# Nanobody designs against an HPt domain-containing protein

The target was an HPt domain-containing protein from Aurantimonas manganoxydans.

Target sequence: MVSLAHSLPDDAFPPAGEGALRSPSGQRPIDLVHLARQTAGDRSLEREVLGLFVRHLQLVGVRLETAGGLELRQIAHTLKGACRNVGAFPLADAAEASERSGFDAASLAALRAEVDETLGFVTRLAR

Starting nanobody, numbered sequentially like the target: QVQLVESGGGLVQAGGSLRLSCAASGYISDISYSGWYRQAPGKERELVAGIHLGIGFTYYADSVKGRFTISRDNAKNTVYLQMNSLKPEDTAVYYCAAISFSGGFYRYWGQGTQVTVSS

Predicted starting complex, target first:
Amino acid sequence: MVSLAHSLPDDAFPPAGEGALRSPSGQRPIDLVHLARQTAGDRSLEREVLGLFVRHLQLVGVRLETAGGLELRQIAHTLKGACRNVGAFPLADAAEASERSGFDAASLAALRAEVDETLGFVTRLAR
Amino acid sequence: QVQLVESGGGLVQAGGSLRLSCAASGYISDISYSGWYRQAPGKERELVAGIHLGIGFTYYADSVKGRFTISRDNAKNTVYLQMNSLKPEDTAVYYCAAISFSGGFYRYWGQGTQVTVSS
Repeated sequence: MVSLAHSLPDDAFPPAGEGALRSPSGQRPIDLVHLARQTAGDRSLEREVLGLFVRHLQLVGVRLETAGGLELRQIAHTLKGACRNVGAFPLADAAEASERSGFDAASLAALRAEVDETLGFVTRLAR
Repeated sequence: QVQLVESGGGLVQAGGSLRLSCAASGYISDISYSGWYRQAPGKERELVAGIHLGIGFTYYADSVKGRFTISRDNAKNTVYLQMNSLKPEDTAVYYCAAISFSGGFYRYWGQGTQVTVSS
């Protein structure tokens, strides 16, 4: 049975991605209510999806060190979609900002930082 | 909406090899991840190897790294698990799984195929 938790209304959680800050005190890297909805409360599926997402982030972290041109666009596009699916909205926003800036150095540095922060968060959830 | 059909299991002596196949059919355009799981008697089902079908990166459980290889043939919608240097502890029912996203995450399982490794 799909059960939306009888949680607070959606507006009880801080909006994701507002202002580009990803402080531990400001936003969660993953909207866990969103993830629960996307997995219909199936905790086994949730764990599996998060595990796959961890692997995706690890690969992105490595590839961002050397990627350019078409590969960089493909990395950002694919990452953005995966992030929106699991509820990693700050990271999705960072990927989109990098695309809009044409992957300038500042946006890429912010993207790498958000990948690292999100990876750390998910890894602690999956332990 | 998605059907997964495994093949390639069987009985093999330790040190031998097997290749498992998982053919996908049906509504397959939304599948983004595929993987192999195994379940030995009295144990929980565990992830063995996985592949992201869009980007192609792979991962493996520590117990099989260096011995097992996951791969795909997109033209045949088939994912393979090449199992080399098999050990008796690899004995299990092996399941193919796929995860799709279409308005939510959905997981599909194959029927399972027995792999038995004798010493």

All structures and outcomes were computed rather than measured, with each effect judged by how a prediction model scored the interface.

## CDR3 and its contacts with target Gln38 and Glu48

Design 1 changed the nanobody's phenylalanine 101 to tyrosine and arginine 107 to lysine, both in CDR3. Phe101 had rested against target Gln38 and Asn85, while Arg107 had formed salt bridges with Asp42 and Glu48, hydrogen-bonded to Ser44 and touched Leu45. The calculation favored the pair, and it became the best design so far. Tyr101 kept the ring's packing and added a hydrogen bond to Gln38, although the backbone of nanobody Gly104 lost its own bond to that residue. Lys107 paired with Glu48 alone. The new hydroxyl may have suited this amide-rich patch, but the two replacements shared the credit.

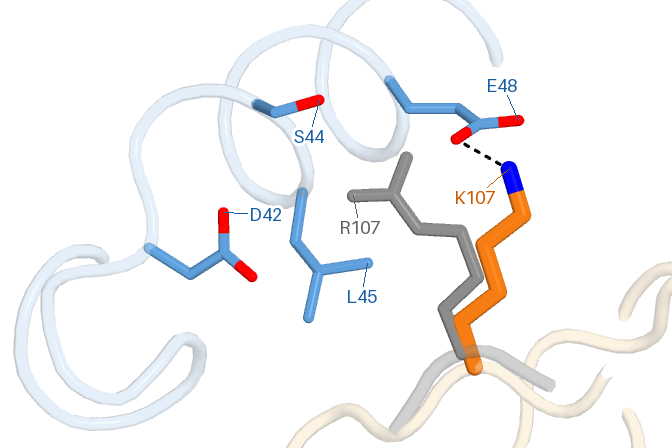
Arginine 107 to lysine near target Asp42, Ser44, Leu45 and Glu48, with the old side chain gray, the new one orange and the target's residues blue. Throughout, dashed lines are the polar contacts of just the one model drawn; a bond that most other predictions lack is treated as absent in the text.

Design 2 took glycine 56 to serine in CDR2 and tyrosine 106 to arginine in CDR3. The glycine had no lasting contact with the target, and the tyrosine only grazed its Leu45. The score was essentially unchanged, so neither replacement was kept. Ser56 and Arg106 were just as detached, which probably explained the indifference.

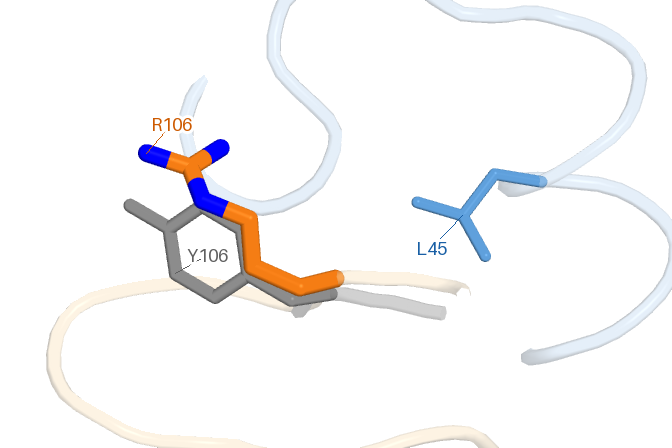
Tyrosine 106 to arginine, with target Leu45.

## The CDR2 edge and the CDR3 loop

Design 3 made three CDR2 replacements: histidine 52 to isoleucine, leucine 53 to isoleucine and phenylalanine 57 to leucine. His52 had brushed target His56, Leu53 had made no steady contact, and Phe57 had lain against target Arg55 and Leu59. This combination was superior by the score, and all three were carried forward. Nanobody Ile52 now packed against target Leu52, Leu57 kept both partners of the phenylalanine, and Ile53 stayed clear. An aliphatic side chain meeting a leucine on the target's helix was a plausible source of the gain, though it was not tested alone.

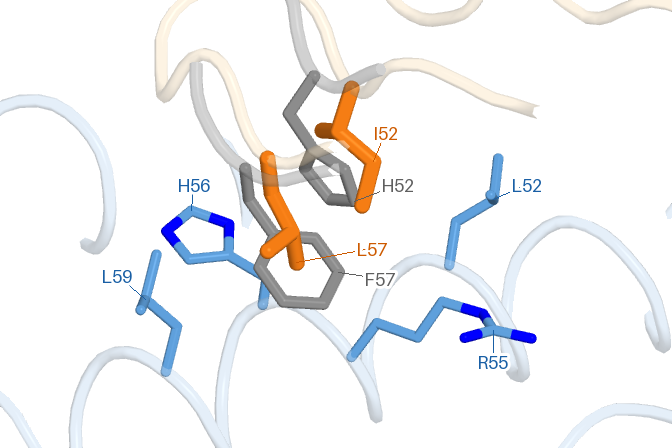
Phenylalanine 57 to leucine and histidine 52 to isoleucine, with target Leu52, Arg55, His56 and Leu59.

In design 4, tyrosine 101 went to glycine and glycine 103 to alanine. The tyrosine had supplied its hydrogen bond to target Gln38 and its packing on Gln38 and Asn85, whereas Gly103 had scarcely reached Gln38. The calculation strongly disfavored the result against the best design so far. Gly101 made only glancing contact with the two amides, and Ala103 added nothing. Losing the ring was the likelier cause, perhaps compounded by a more flexible loop.

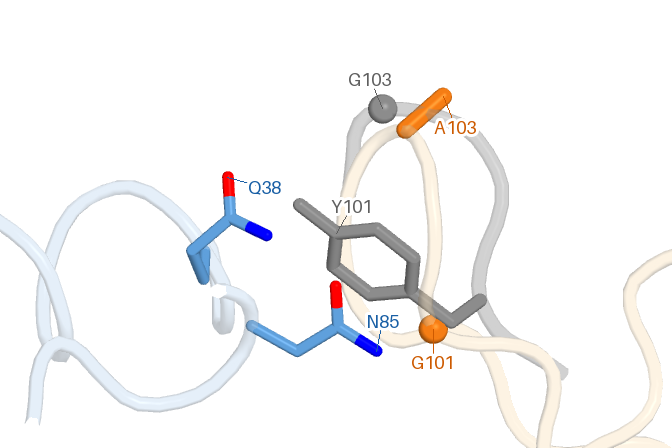
Tyrosine 101 to glycine and glycine 103 to alanine, with target Gln38 and Asn85.

Design 5 changed aspartate 30 to serine in CDR1 and glycine 54 to aspartate in CDR2. Asp30 had no persistent target contact, and Gly54 only skimmed target Thr78. By the score it was superior, and it took over as the best design so far. Ser30 remained out of contact and Asp54 was as marginal as the glycine, so the contacts did not explain the improvement.

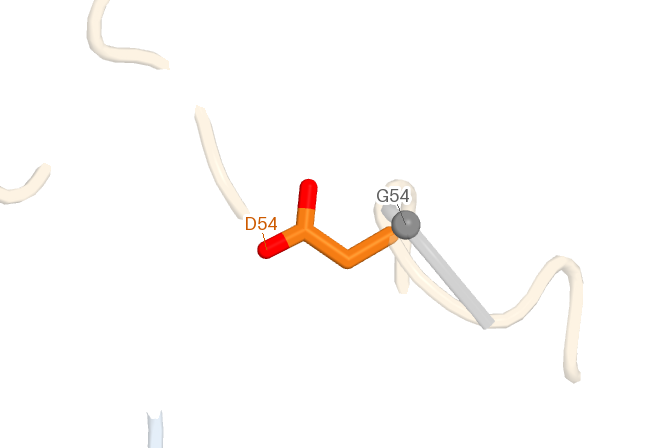
Glycine 54 to aspartate, with no target residue near enough to be drawn.

## Around target Leu52, Arg55 and His56

Design 6 combined tyrosine 33 to histidine in CDR1 with isoleucine 55 to leucine in CDR2. Tyr33 had packed against target Leu52, and Ile55 against target His56. It proved far inferior to the best design so far by the score. The nanobody shifted, leaving His33 in faint contact with Leu52 and His56 and putting Leu55 against target Gln74, Ile75 and Thr78. Nanobody Ile52 traded target Leu52 for His56, Leu57 traded Arg55 for Arg63, and Ile99 lost Leu45. A smaller, more polar ring and a differently branched side chain may both have loosened the fit around Leu52.

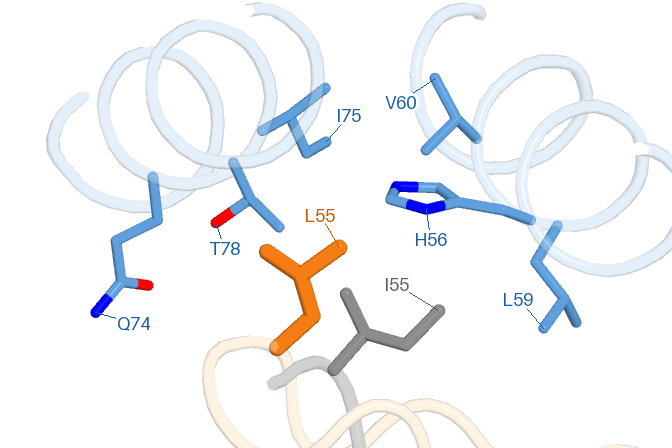
Isoleucine 55 to leucine, with target His56, Leu59, Val60, Gln74, Ile75 and Thr78.

Design 7 changed isoleucine 55, the partner of target His56, to valine, and glycine 104, at the fringe of target Gln38, to asparagine. The calculation disfavored it. Val55 touched His56, Leu59 and Thr78, while Asn104 remained peripheral, so the contacts offered no clear explanation. Valine may have filled the space less well, or the loop may have needed the backbone freedom of glycine.

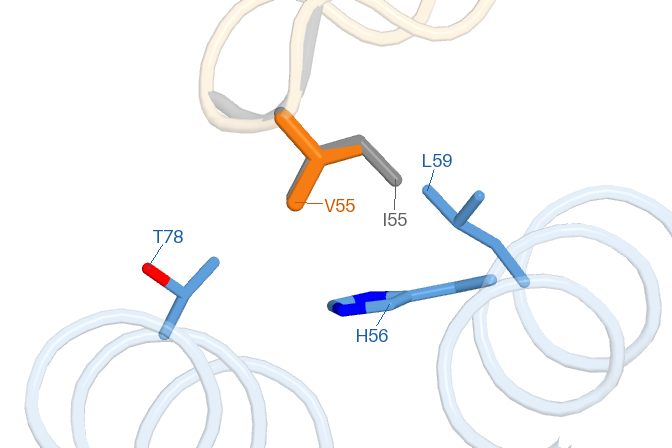
Isoleucine 55 to valine, with target His56, Leu59 and Thr78.

Design 8 brought together isoleucine 55 to leucine, isoleucine 99 to leucine and glycine 103 to alanine. Ile55 had sat on target His56, Ile99 in CDR3 on Leu45 and Glu48, and Gly103 at the edge of Gln38. The score was inferior, and the pose moved. Leu55 again went to Gln74, Ile75 and Thr78, Leu99 went to Val49 and Leu52, and Ala103 still hardly touched the target. Nanobody Tyr33 gained a hydrogen bond to His56, but Ile52 and Tyr59 came off target Leu52, and Leu57 off Arg55. Since leucine and isoleucine are similarly hydrophobic, side-chain shape probably mattered here.

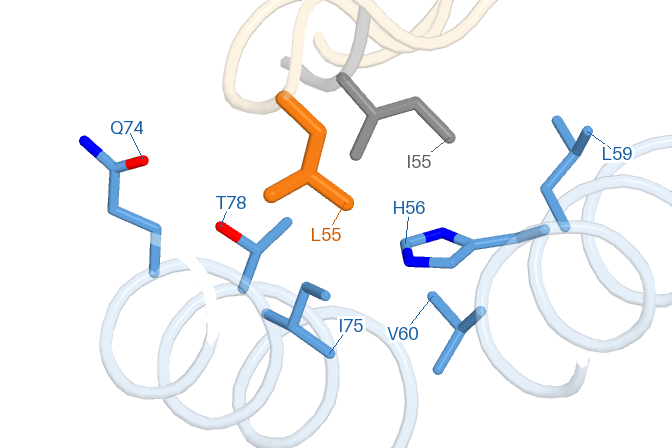
Isoleucine 55 to leucine, with target His56, Leu59, Val60, Gln74, Ile75 and Thr78.

Design 9 took tyrosine 59 to aspartate in CDR2 and glycine 104 to histidine. Tyr59 had covered target Leu52 and Arg55, and Gly104 had only brushed Gln38. These replacements were heavily disfavored by the calculation. Asp59 formed a salt bridge with Arg55, His104 packed on Gln38 and hydrogen-bonded to the backbone of Arg37, and nanobody Ile55 picked up target Leu59. An exposed ion pair was probably poor compensation for an aromatic ring over Leu52, though losing the glycine may also have contributed.

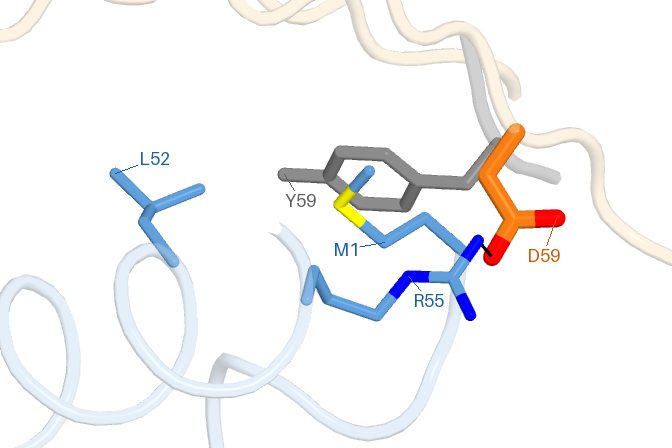
Tyrosine 59 to aspartate, with target Met1, Leu52 and Arg55.

## The rim and the middle of the interface

Design 10 changed aspartate 54 to threonine and tyrosine 106 to arginine, residues that lay just within reach of target Thr78 and Leu45, respectively. The calculation showed no real preference, and the best design so far stood. Both new side chains stayed at the margin. This suggested that the negative charge at nanobody position 54 was dispensable and, as in design 2, that position 106 was tolerant.

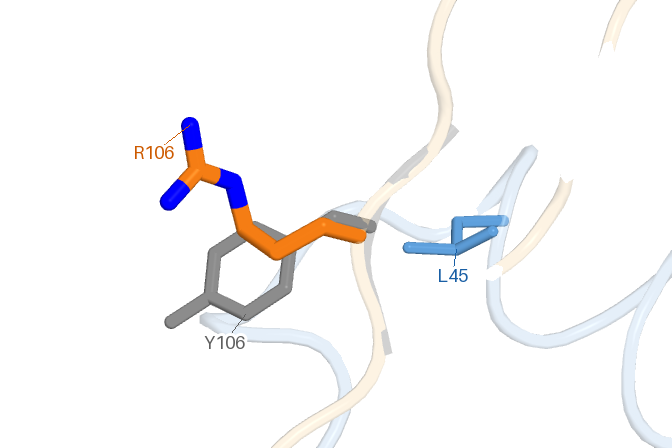
Tyrosine 106 to arginine, with target Leu45.

In design 11, tyrosine 101 became methionine and lysine 107 became glycine. Tyr101 had engaged target Gln38 and Asn85, and Lys107 had made the salt bridge to Glu48. The design was markedly inferior by the score. Met101 left Gln38 to lie against Ala82 and Asn85, and Gly107 only grazed Leu45. The nanobody settled differently, with Tyr33 and Ile52 now on target His56, while Ile52, Ile55 and Leu57 lost their former partners. Removing two polar anchors from CDR3 probably let the whole interface slide.

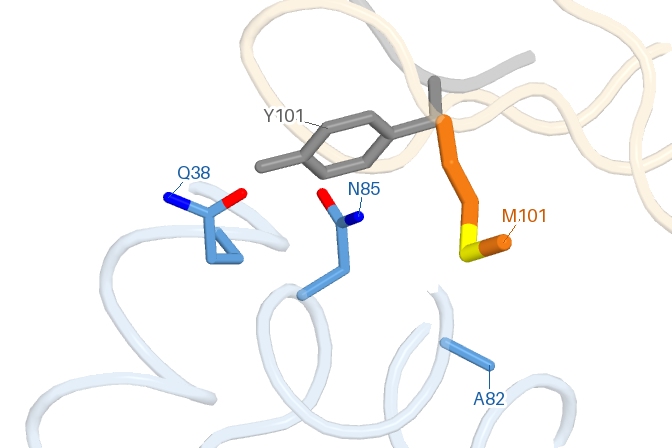
Tyrosine 101 to methionine, with target Gln38, Ala82 and Asn85.

Design 12 paired isoleucine 55 to serine with tyrosine 101 to phenylalanine. The isoleucine had packed on target His56, and the tyrosine on Asn85 and its hydrogen-bond partner Gln38. The calculation disfavored this by a wide margin. Phe101 kept the packing without the hydrogen bond, Ser55 touched Thr78 instead of His56, and nanobody Ile52 moved from target Leu52 to His56. Both the missing hydroxyl at 101 and the lost hydrophobic bulk at 55 were plausible costs.

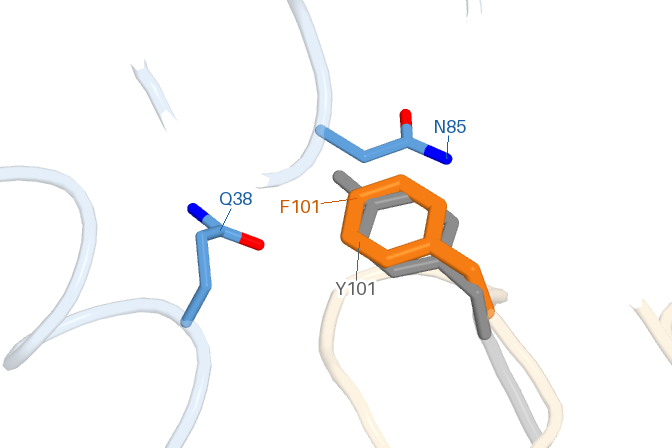
Tyrosine 101 to phenylalanine, with target Gln38 and Asn85.

Design 13 changed isoleucine 55 to serine and isoleucine 99 to leucine, altering the residues that met target His56 and the Leu45–Glu48 patch. It was inferior by the score. In a shifted pose, Ser55 lay against Thr78 and Leu99 against Val49 and Leu52. Nanobody Tyr33 bonded to His56 and framework Leu47 reached Arg55, but framework Tyr37 lost its hydrogen bond to Glu48, and Ile52 and Leu57 left target Leu52 and Arg55. As in design 8, the two isoleucines seemed to have helped hold the nanobody in register.

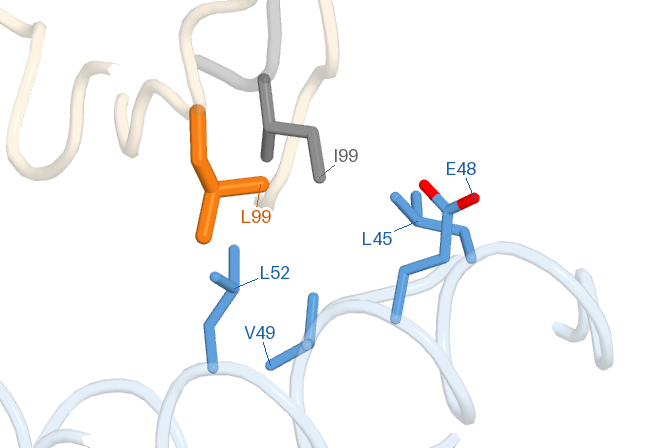
Isoleucine 99 to leucine, with target Leu45, Glu48, Val49 and Leu52.

Design 14 carried tyrosine 33 to serine, isoleucine 52 to phenylalanine and glycine 103 to histidine. The first two residues had both pressed on target Leu52, and the glycine had skirted Gln38. The calculation strongly disfavored the trio. Phe52 still packed on Leu52, but Ser33 scarcely reached it, and His103 remained marginal. As in design 6, reduced cover from position 33 was a likely cause, although the other replacements could not be excluded.

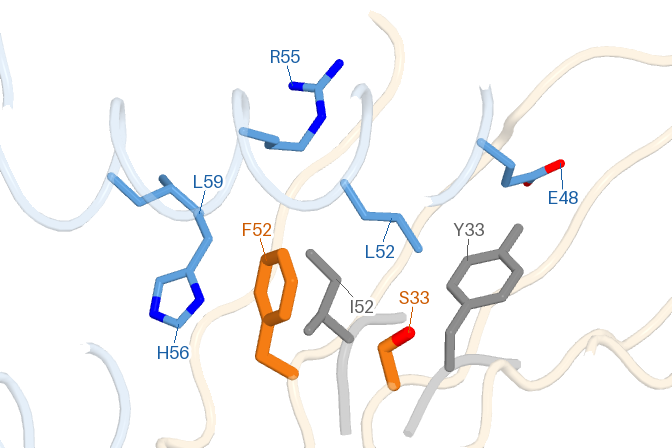
Isoleucine 52 to phenylalanine and tyrosine 33 to serine, with target Glu48, Leu52, Arg55, His56 and Leu59.

Design 15 took tyrosine 101 to glutamine and phenylalanine 105 to histidine. Beside the Tyr101 contacts with target Gln38 and Asn85, Phe105 had nestled among Gln38, Thr39, Leu45, Val49, Asn85 and Val86, and made a backbone-to-backbone hydrogen bond with Gln38. The score was far inferior. The model could not place the nanobody with confidence, so no new contacts could be assigned. Putting a polar imidazole into that partly hydrophobic pocket while removing the neighboring ring probably undermined the hold of CDR3.

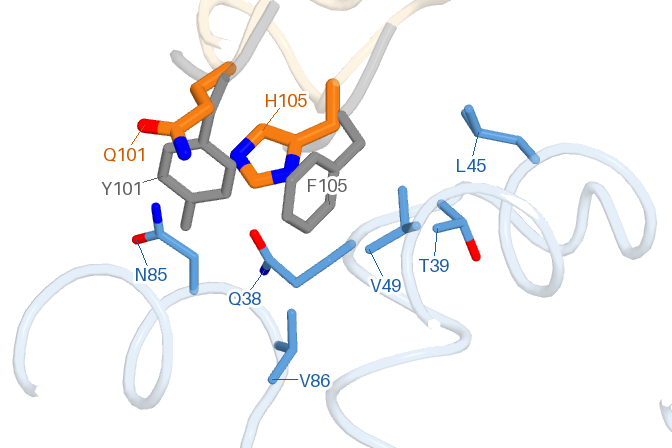
Phenylalanine 105 to histidine and tyrosine 101 to glutamine, laid onto the earlier design's pose, with target Gln38, Thr39, Leu45, Val49, Asn85 and Val86.

## The whole interface

Design 5 was the best overall, far superior to the start by the score and with a confidently predicted interface. It carried Ser30, Ile52, Ile53, Asp54, Leu57, Tyr101 and Lys107, accumulated from designs 1, 3 and 5.

Final sequence: QVQLVESGGGLVQAGGSLRLSCAASGYISSISYSGWYRQAPGKERELVAGIIIDIGLTYYADSVKGRFTISRDNAKNTVYLQMNSLKPEDTAVYYCAAISYSGGFYKYWGQGTQVTVSS

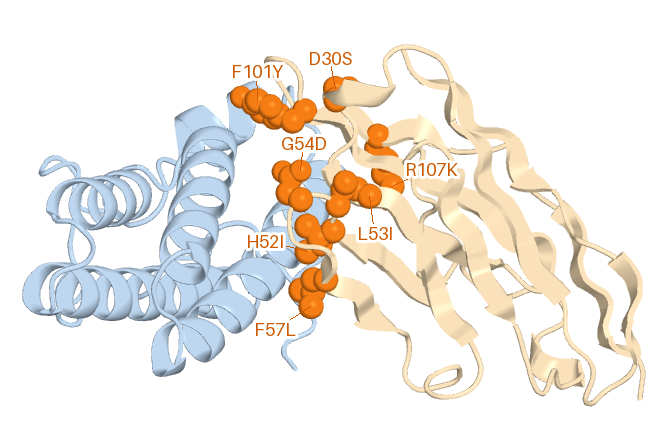
The final complex, with the target pale blue, the nanobody pale orange and the side chains that differ from the start as orange spheres.

Because replacements always came in groups, the preferences at single positions remained inferences. On this helical surface, the predictions favored a CDR3 with phenylalanine at 105 in the pocket lined by target Leu45, Val49 and Val86, and tyrosine at 101, offering a ring and a hydroxyl to Gln38. Target Glu48 was well served by nanobody Lys107 and framework Tyr37, with Ile99 packed alongside. Farther along, the predictions favored covering target Leu52 with nanobody Tyr33, Ile52 and Tyr59, setting Ile55 against His56, and laying Leu57 across target Arg55 and Leu59.

Nanobody positions 54, 56 and 106 tolerated the replacements tried. The calculation disfavored designs that gave up the aromatic rings at 33, 59, 101 or 105 for smaller or more polar groups, reshaped the isoleucines at 55 or 99, removed the charge at 107, or replaced the glycines at 103 or 104. New polar contacts did not rescue the predicted interface when packing on target Leu52 was lost.